Client: An isoleucine on one of the target's strands pairs its backbone directly with the binder's. Which proteins are involved?

Consultant: The target is D,D-heptose 1,7-bisphosphate phosphatase from Lentisphaerota, possibly just one domain, and the binder is a nanobody. All structures and effects on binding here are computed estimates, untested by experiment.

Client: Here is the target: MRQRYVFLDRDDTLIVDKQYLREPAGIEFTPRALEGLQRLQAAGYGLVLVTNQSGIGRGLLTENDLAAVHARLRELLARQGLALDAIYYCPHHPQDGCRCRKPATGMLEQACRDFAVDIAQSVMIGDSEADIRMGRAFGLATIQLRLDDSRPNHGADYLAADLAEAADWLLKRPPSPHGKHAEG

And the starting nanobody: QVQLVESGGGSVQAGGSLRLSCAASGKIFSIKMFGWFRQAPGKEREGVAALTTRSGRTYYADSVKGRFTVSLDNAKNTVYLQMNSLKPEDTALYYCAASKVVITGWDNENYYDYWGQGTQVTVSA

Folding the sequences together gives this model.
């Protein structure tokens, strides 16, 4: 049975970007992030994190540093009744030419190998052009978070101020036609 | 609460085979990934193999690829590690681990939520 998923960027989507975050104590959720995810999970969405972590390839943090941050993140989410189904990250330097760094779709391809994903009923939520391009290329609905009005519109299906507004839009939209992204 | 109990360890000559078992019990429906880790004396614990529970996708360390096979018997809730062509450097305490999340870092022990006590494998020259 295929399931619908929310694919999330981490930095400036779920948590405030701290530029190569390596300390668990540095985790700060973005405005209304927990409220938004609680509503989406209650509606039956699985939650999957997809994040570029080039700090590893740049030598600015280690795999163990990232694991400690993500263990704390999972703990904080669990206190709010939230559970991630997966965490996918790209550890590569931007110059490595890998297939997993957003906007490439390798992490989404991996998710489809690990889970039965209903792409047409699933969504990519992120703040950057890389997030929106990846989601569009993969056939996902796309929501861009704009935490302030100075950020460019990258052509997402919807612009939201935060994850709670993203949840509002997503929970009100009609189901997409079979196998296709909704035509707008 | 998940409990993991390993068995099947022992002594074998180089070139031999062993099959490890890991019986899982408790709230196992939440487990998304099983892993096998090992720790040789004086060394850090390292990832050996892992398996995702929803799709059965497997991962292997380069040092064991082609020799070891991880599998899951859903009916028995038991994870196996078939170890063929064993070498003295495979000597270690082998641990079964389980995670409630699928992760890119399958071989990083810090992502795993539950652990067994381990079973010893000794490979003689």
């Amino acid at each position: 049975m295929r399931q619908r998923y929310v694919f999330l960027d981490r930095d400036d989507t779920l948590i405030v970007d701290k530029q190569y975050l390596r300390e668990p104590a540095g985790i700060e959720f973005t405005p209304r992030a927990l409220e938004g995810l609680q509503r989406l999970q209650a509606a039956g969405y699985g939650l999957v994190l997809v994040t570029n972590q080039s700090g590893i390839g740049r030598g600015l943090l280690t795999e163990n540093d990232l694991a400690a941050v993500h263990a704390r993140l999972r703990e904080l989410l669990a206190r709010q009744g939230l559970a991630l189904d997966a965490i996918y990250y790209c550890p590569h330097h931007p110059q490595d030419g890998c297939r997993c760094r957003k906007p490439a779709t390798g992490m989404l391809e991996q998710a489809c190998r690990d889970f039965a994903v209903d792409i047409a009923q699933s969504v990519m939520i992120g703040d950057s052009e890389a997030d929106i391009r990846m989601g569009r290329a993969f056939g996902l609905a796309t929501i861009q978070l704009r935490l302030d009005d100075s950020r460019p519109n990258h052509g997402a299906d919807y612009l939201a101020a935060d994850l709670a507004e993203a949840a509002d839009w997503l929970l009100k939209r009609p189901p997409s036609p079979h196998g296709k992204h909704a035509e707008g | 609460q998940v409990q993991l109990v390993e068995s099947g360890g022992g002594s074998v000559q180089a070139g031999g085979s062993l099959r490890l078992s890991c019986a899982a019990s408790g709230k196992i429906f939440s487990i998304k990934m099983f892993g096998w880790f090992r720790q040789a004396p004086g060394k850090e614990r390292e990832g050996v193999a892992a398996l995702t529970t929803r799709s059965g996708r497997t991962y292997y360390a380069d040092s064991v690829k082609g020799r070891f096979t991880v599998s899951l018997d859903n009916a028995k809730n038991t994870v196996y590690l078939q170890m063929n062509s064993l070498k003295p450097e495979d000597t270690a305490l082998y641990y079964c681990a389980a995670s409630k999340v699928v992760i890119t870092g399958w071989d990083n022990e810090n992502y795993y939520d539950y652990w067994g006590q381990g079973t010893q494998v000794t490979v003689s020259a």

Consultant: Numbering runs sequentially along each chain, with no antibody scheme. The isoleucine is target I87. The binder's CDR3 lies along that strand and reaches a neighbouring helix, while CDR1 and CDR2 approach from nearby.

Client: In CDR3, V102 pairs its backbone with target D85 and I87 and rests against A86, Y88, D114 and F115. Would you expect V102I to destabilise the complex?

Consultant: No, the complex is likely stabilised, and this mutant becomes the current lead. Isoleucine keeps the same partners, so its extra carbon probably fills the space by the aromatic rings better. Binder I103 and N110 also gain contact with target I87 and A67, respectively, though binder S55 loses a hydrogen bond and V101 leaves I87.

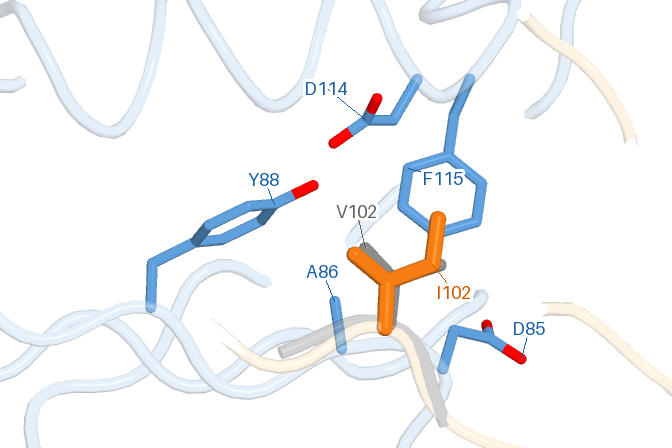
V102I, with the old side chain gray, the new one orange, and target D85, A86, Y88, D114 and F115 blue. The close-ups each come from a single predicted structure, whose polar contacts are dashed; the discussion ignores those that don't recur across predictions.

Client: K32 in CDR1 forms a salt bridge with target D85 and touches F115. Is K32H an upgrade?

Consultant: No, a predicted downgrade. Histidine hydrogen-bonds to D85 but loses the salt bridge and the F115 contact. A shorter, mostly neutral side chain probably suits this acid less well.

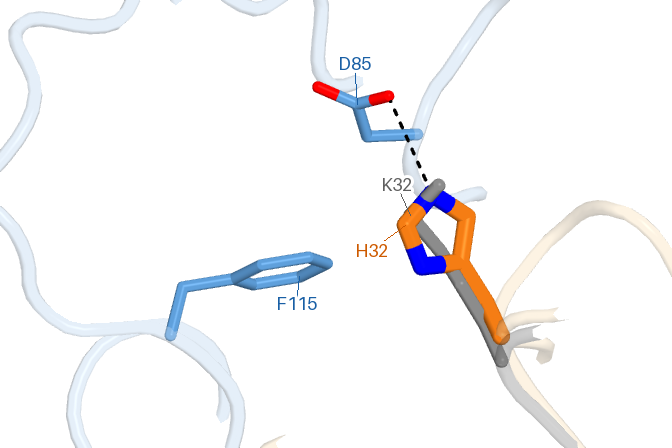
K32H beside target D85 and F115.

Client: Binder D113, in CDR3, makes a salt bridge with target R74. With D113Y, would the complex be more or less stable?

Consultant: Much less stable, by prediction. Tyrosine lies against R74 and hydrogen-bonds to it, but that apparently cannot replace an opposite charge. Binder N110 also loses touch with target A67.

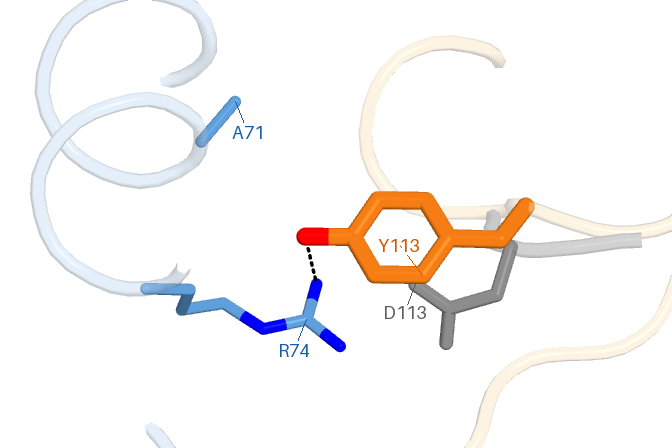
D113Y beside target A71 and R74.

Client: G105 in CDR3 hydrogen-bonds through its backbone to target Y89. Up, down or flat: how does G105I affect binding?

Consultant: Sharply down in the prediction. Isoleucine presses against Y89, the hydrogen bond goes, and neighbouring contacts shift. The loop may need glycine's small size or flexibility here.

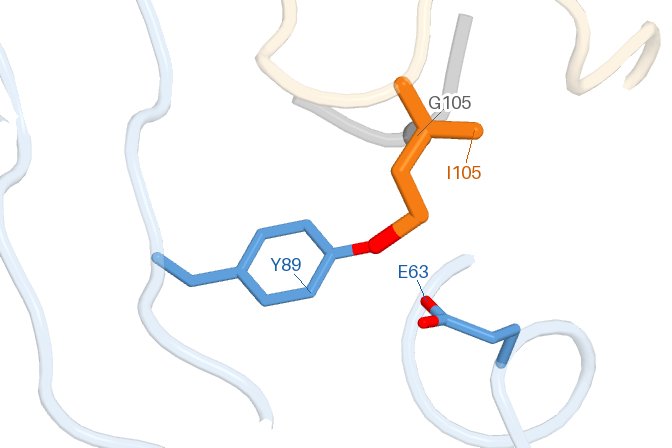
G105I near target E63 and Y89.

Client: S55 in CDR2 only grazes target R113 and D114. T104 in CDR3 pairs with the target's I87 backbone, hydrogen-bonds to the Y89 backbone and lies against that residue. Would S55D/T104I destabilise the complex?

Consultant: Yes, it is likely destabilised, and badly, though the mutant has no reliable pose from which to read contacts. Losing threonine's hydroxyl or putting an acid near target D114 could each hurt, and the two cannot be separated.

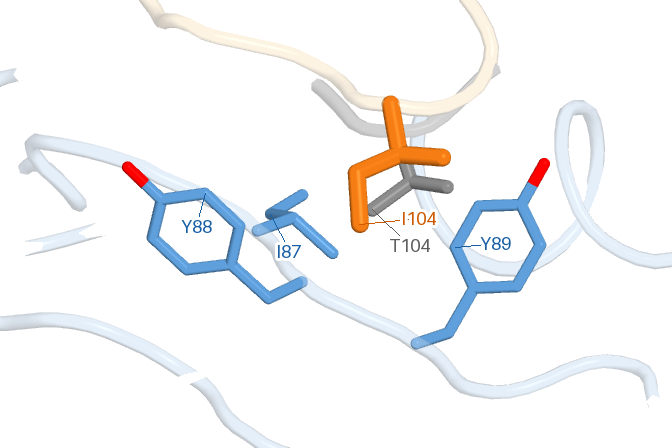
T104I with target I87, Y88 and Y89.

Client: In the current lead, CDR2's R54 leans on target A116. Is R54D an upgrade?

Consultant: No, the models make it a downgrade. Aspartate touches target F115 instead, and binder K32 loses some of its fit against D85. Negative charge may be unwelcome near the target's D85 and D114.

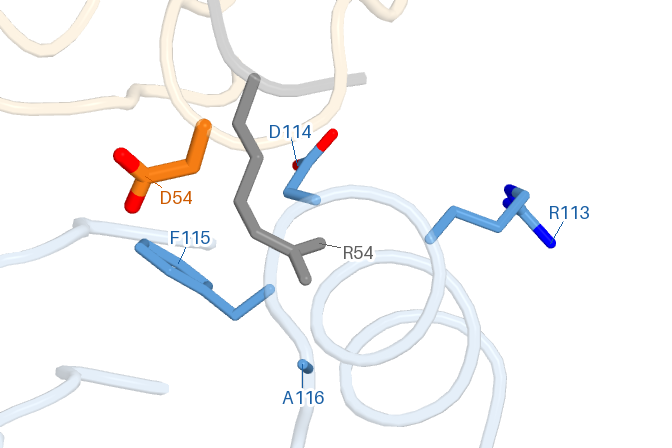
R54D near target R113, D114, F115 and A116.

Client: G105 has its backbone bond to target Y89, and N110, also in CDR3, touches A67. Would G105S/N110H leave the complex more or less stable?

Consultant: Far less stable, as modelled. Serine only brushes target E63 and Y89, and histidine hardly reaches N64 and A67. Both positions lose firm contact, so this mutant alone cannot assign the blame.

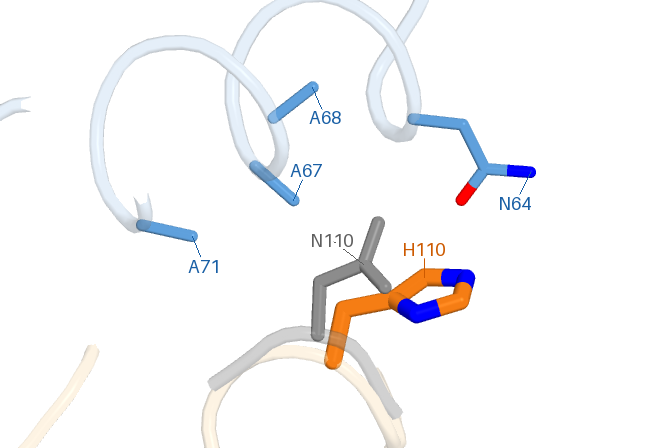
N110H facing target N64, A67, A68 and A71.

Client: Take N110L by itself, replacing that asparagine against target A67. Is binding up, down or flat?

Consultant: Up, according to the prediction, so the current lead becomes V102I/N110L. Leucine covers both A67 and A68. These helical alanines offer a small nonpolar surface, which plausibly suits a hydrocarbon better than an amide.

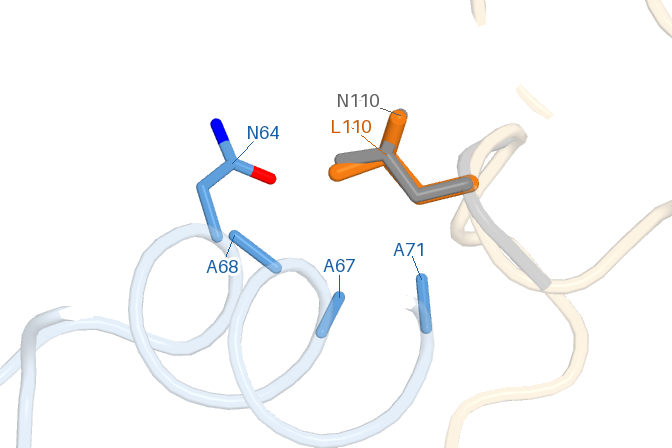
N110L facing target N64, A67, A68 and A71.

Client: R57 in CDR2 touches target Q110 and forms a salt bridge with D114, but sits near the like-charged R113. Would you expect R57A to destabilise the complex?

Consultant: Yes, it is likely destabilised. Alanine makes no lasting contact with the target. Arginine's salt bridge and reach seem to outweigh any repulsion.

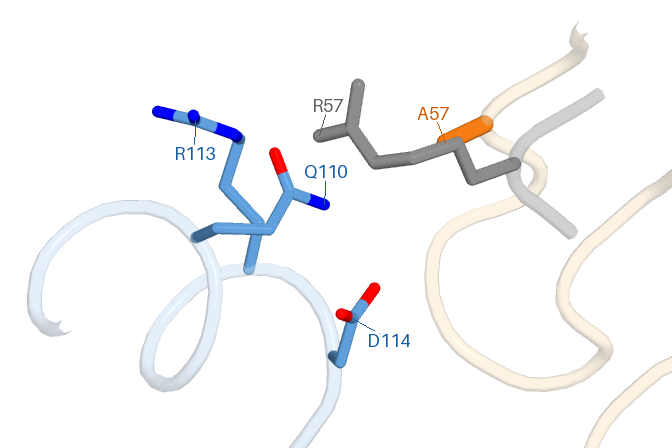
R57A near target Q110, R113 and D114.

Client: Binder L110 now covers target A67 and A68. Is L110I an upgrade?

Consultant: No, a computed downgrade. Isoleucine keeps A67 but trades A68 for A71. The two side chains are equally large and similarly nonpolar, so the position of the branch probably decides the fit.

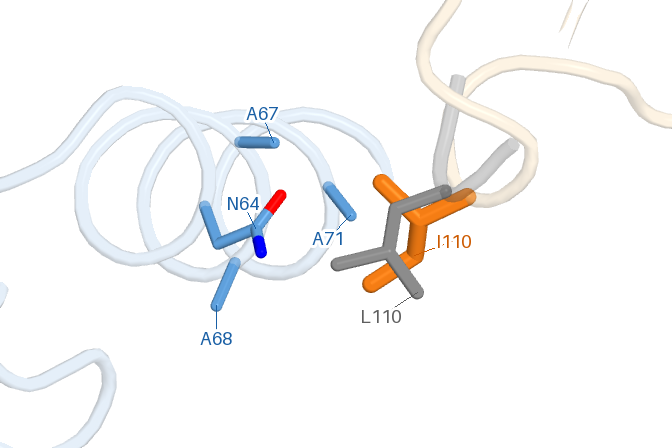
L110I facing target N64, A67, A68 and A71.

Client: Back to G105 and its backbone bond to target Y89. With G105S alone, is the complex more or less stable?

Consultant: It is predicted to be much less stable. Serine touches Y89 and hydrogen-bonds to it, so the contacts offer little explanation. Since isoleucine also fares badly, the loop probably needs a shape that glycine adopts most easily. This substitution could also account for the G105S/N110H result.

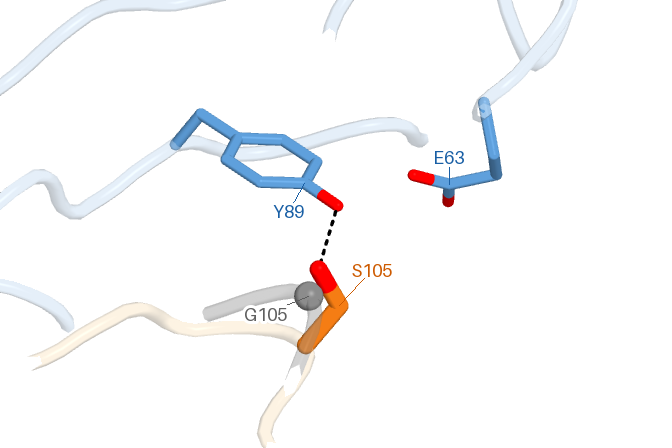
G105S near target E63 and Y89.

Client: Binder I102 pairs with the target's D85 and I87 backbone and nestles against Y88, D114 and F115. Up, down or flat for I102K?

Consultant: Modelled binding is steeply down. Lysine retains those contacts and even adds a salt bridge to D114, while binder R57 loses touch with target Q110. Shielding a charge from water among aromatic rings probably costs more than the bridge returns.

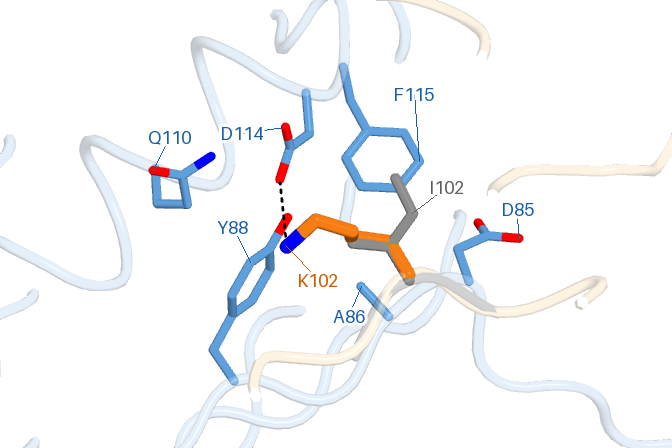
I102K among target D85, A86, Y88, Q110, D114 and F115.

Client: In CDR3, D107 has no stable contact, while N108 hydrogen-bonds to target N64 and touches A67. Would D107Y/N108D destabilise the complex?

Consultant: No, stability likely stays about the same, and the current lead stands. Tyrosine meets target E63 and hydrogen-bonds to it, while aspartate keeps A67 but loses the N64 bond. The changes may cancel, or neither may matter much.

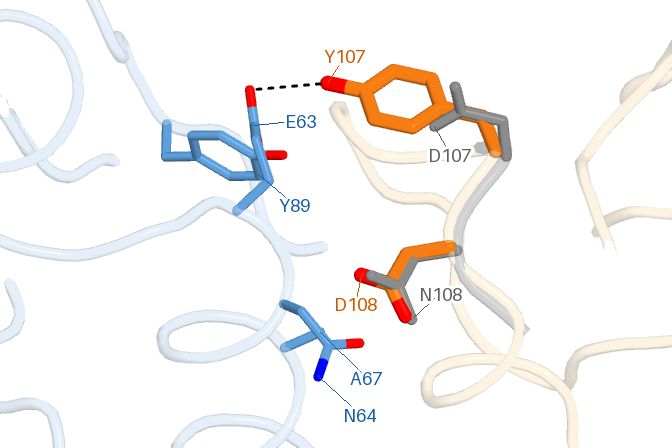
D107Y/N108D near target E63, N64, A67 and Y89.

Client: Binder S55 still just skims target R113 and D114. Is S55Y an upgrade?

Consultant: No, more of a sidegrade in the models, so it is not kept. Tyrosine spreads across target R113, D114 and F115. Extra contact apparently earns little here, and the structure does not show why.

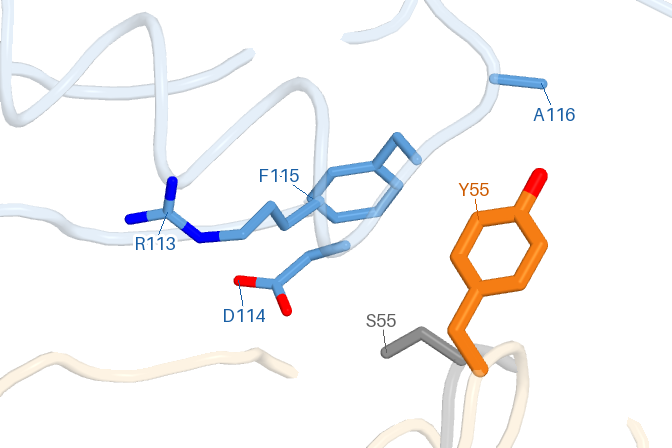
S55Y beside target R113, D114, F115 and A116.

Client: Binder N108 bonds to target N64 and rests on A67. If N108L went in, would the complex be more or less stable?

Consultant: About equally stable, by prediction, so asparagine stays. Leucine gives up the hydrogen bond and lies against target E63 and A67. Together with D107Y/N108D, this suggests the N64 bond is replaceable.

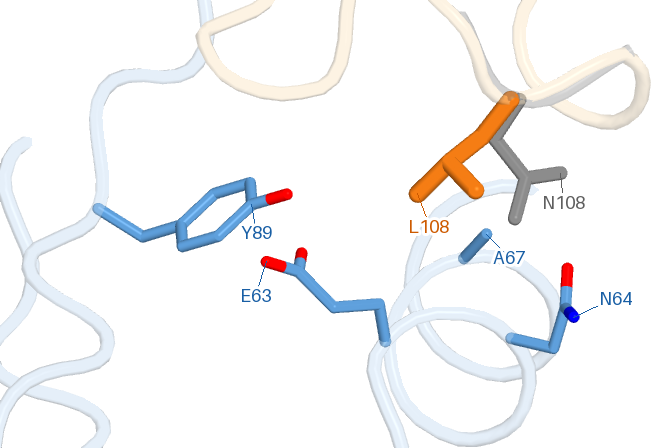
N108L near target E63, N64, A67 and Y89.

Client: I103 in CDR3 lies against target I87, and D107 has no regular partner. Up, down or flat: how does I103T/D107H affect binding?

Consultant: Predicted binding goes up, and both substitutions join the current lead. Threonine stays against I87 and adds a hydrogen bond to its backbone, while histidine only grazes target E63 and Y89. The new bond could help, as could removing an acid near E63, but neither substitution is isolated. Binder G105 loses its bond to Y89, which suggests that glycine's value lies more in its shape.

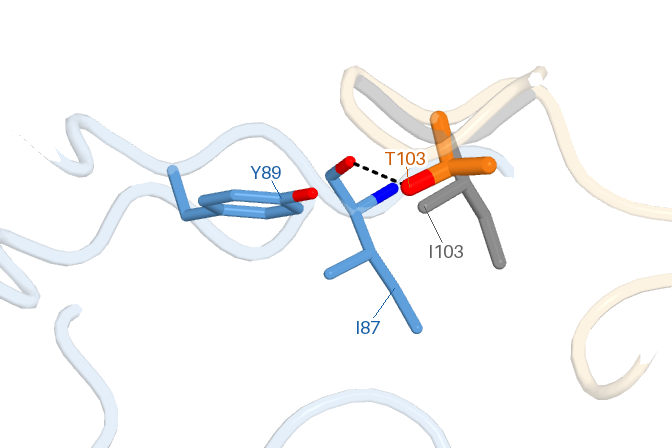
I103T beside target I87 and Y89.

Client: Binder R57 touches target Q110 and bridges to D114, near R113. T104 bonds to the target backbone at I87 and Y89 and rests on the latter. Would you expect R57S/T104V to destabilise the complex?

Consultant: Yes, it is likely destabilised. Serine scarcely reaches Q110 and D114, and valine touches target Y88 and Y89 without threonine's hydrogen bonds. Both losses could contribute, but R57A already shows a predicted cost for removing the arginine, so valine's share is unclear.

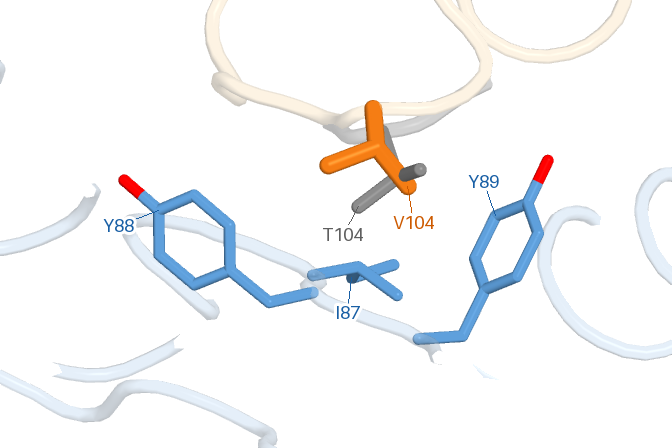
T104V with target I87, Y88 and Y89.

Client: Which design comes out best overall?

Consultant: V102I/I103T/D107H/N110L, which is predicted to bind far better than the starting nanobody and has a confidently modelled interface.

Its sequence is: QVQLVESGGGSVQAGGSLRLSCAASGKIFSIKMFGWFRQAPGKEREGVAALTTRSGRTYYADSVKGRFTVSLDNAKNTVYLQMNSLKPEDTALYYCAASKVITTGWHNELYYDYWGQGTQVTVSA

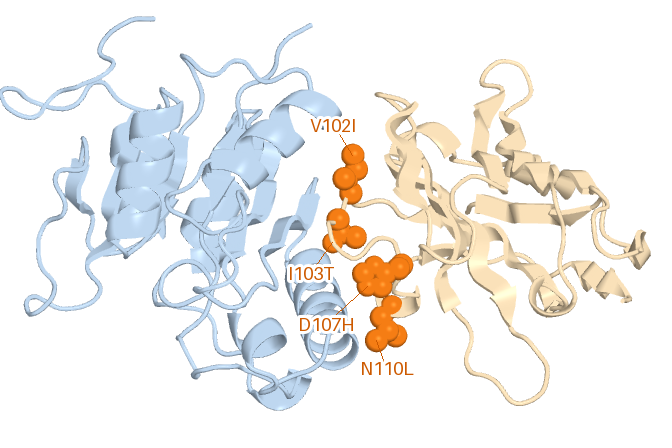
The whole final complex, with the target pale blue, the binder pale orange and side chains that differ from the start as orange spheres.

Client: So what does this target want from a binder?

Consultant: The predictions favor a CDR3 that pairs its backbone with target D85 and I87 through binder positions 102 and 104. They prefer isoleucine at 102, against target Y88 and F115, glycine at 105, and leucine at 110, over target A67 and A68. Threonines at 103 and 104 supply hydrogen bonds to the target backbone, though neither is varied alone. Binder V101, Y111 and Y59 also make contact but are never substituted.

Around that core, the predictions favor complementary charges: binder K32 for target D85, binder R57 for target D114, and binder D113 for target R74. Positions 55, 107 and 108 appear more tolerant. They argue against breaking those salt bridges, placing lysine at 102 or aspartate at 54, swapping leucine for isoleucine at 110, or giving 105 a side chain, even when the new residue makes contacts of its own.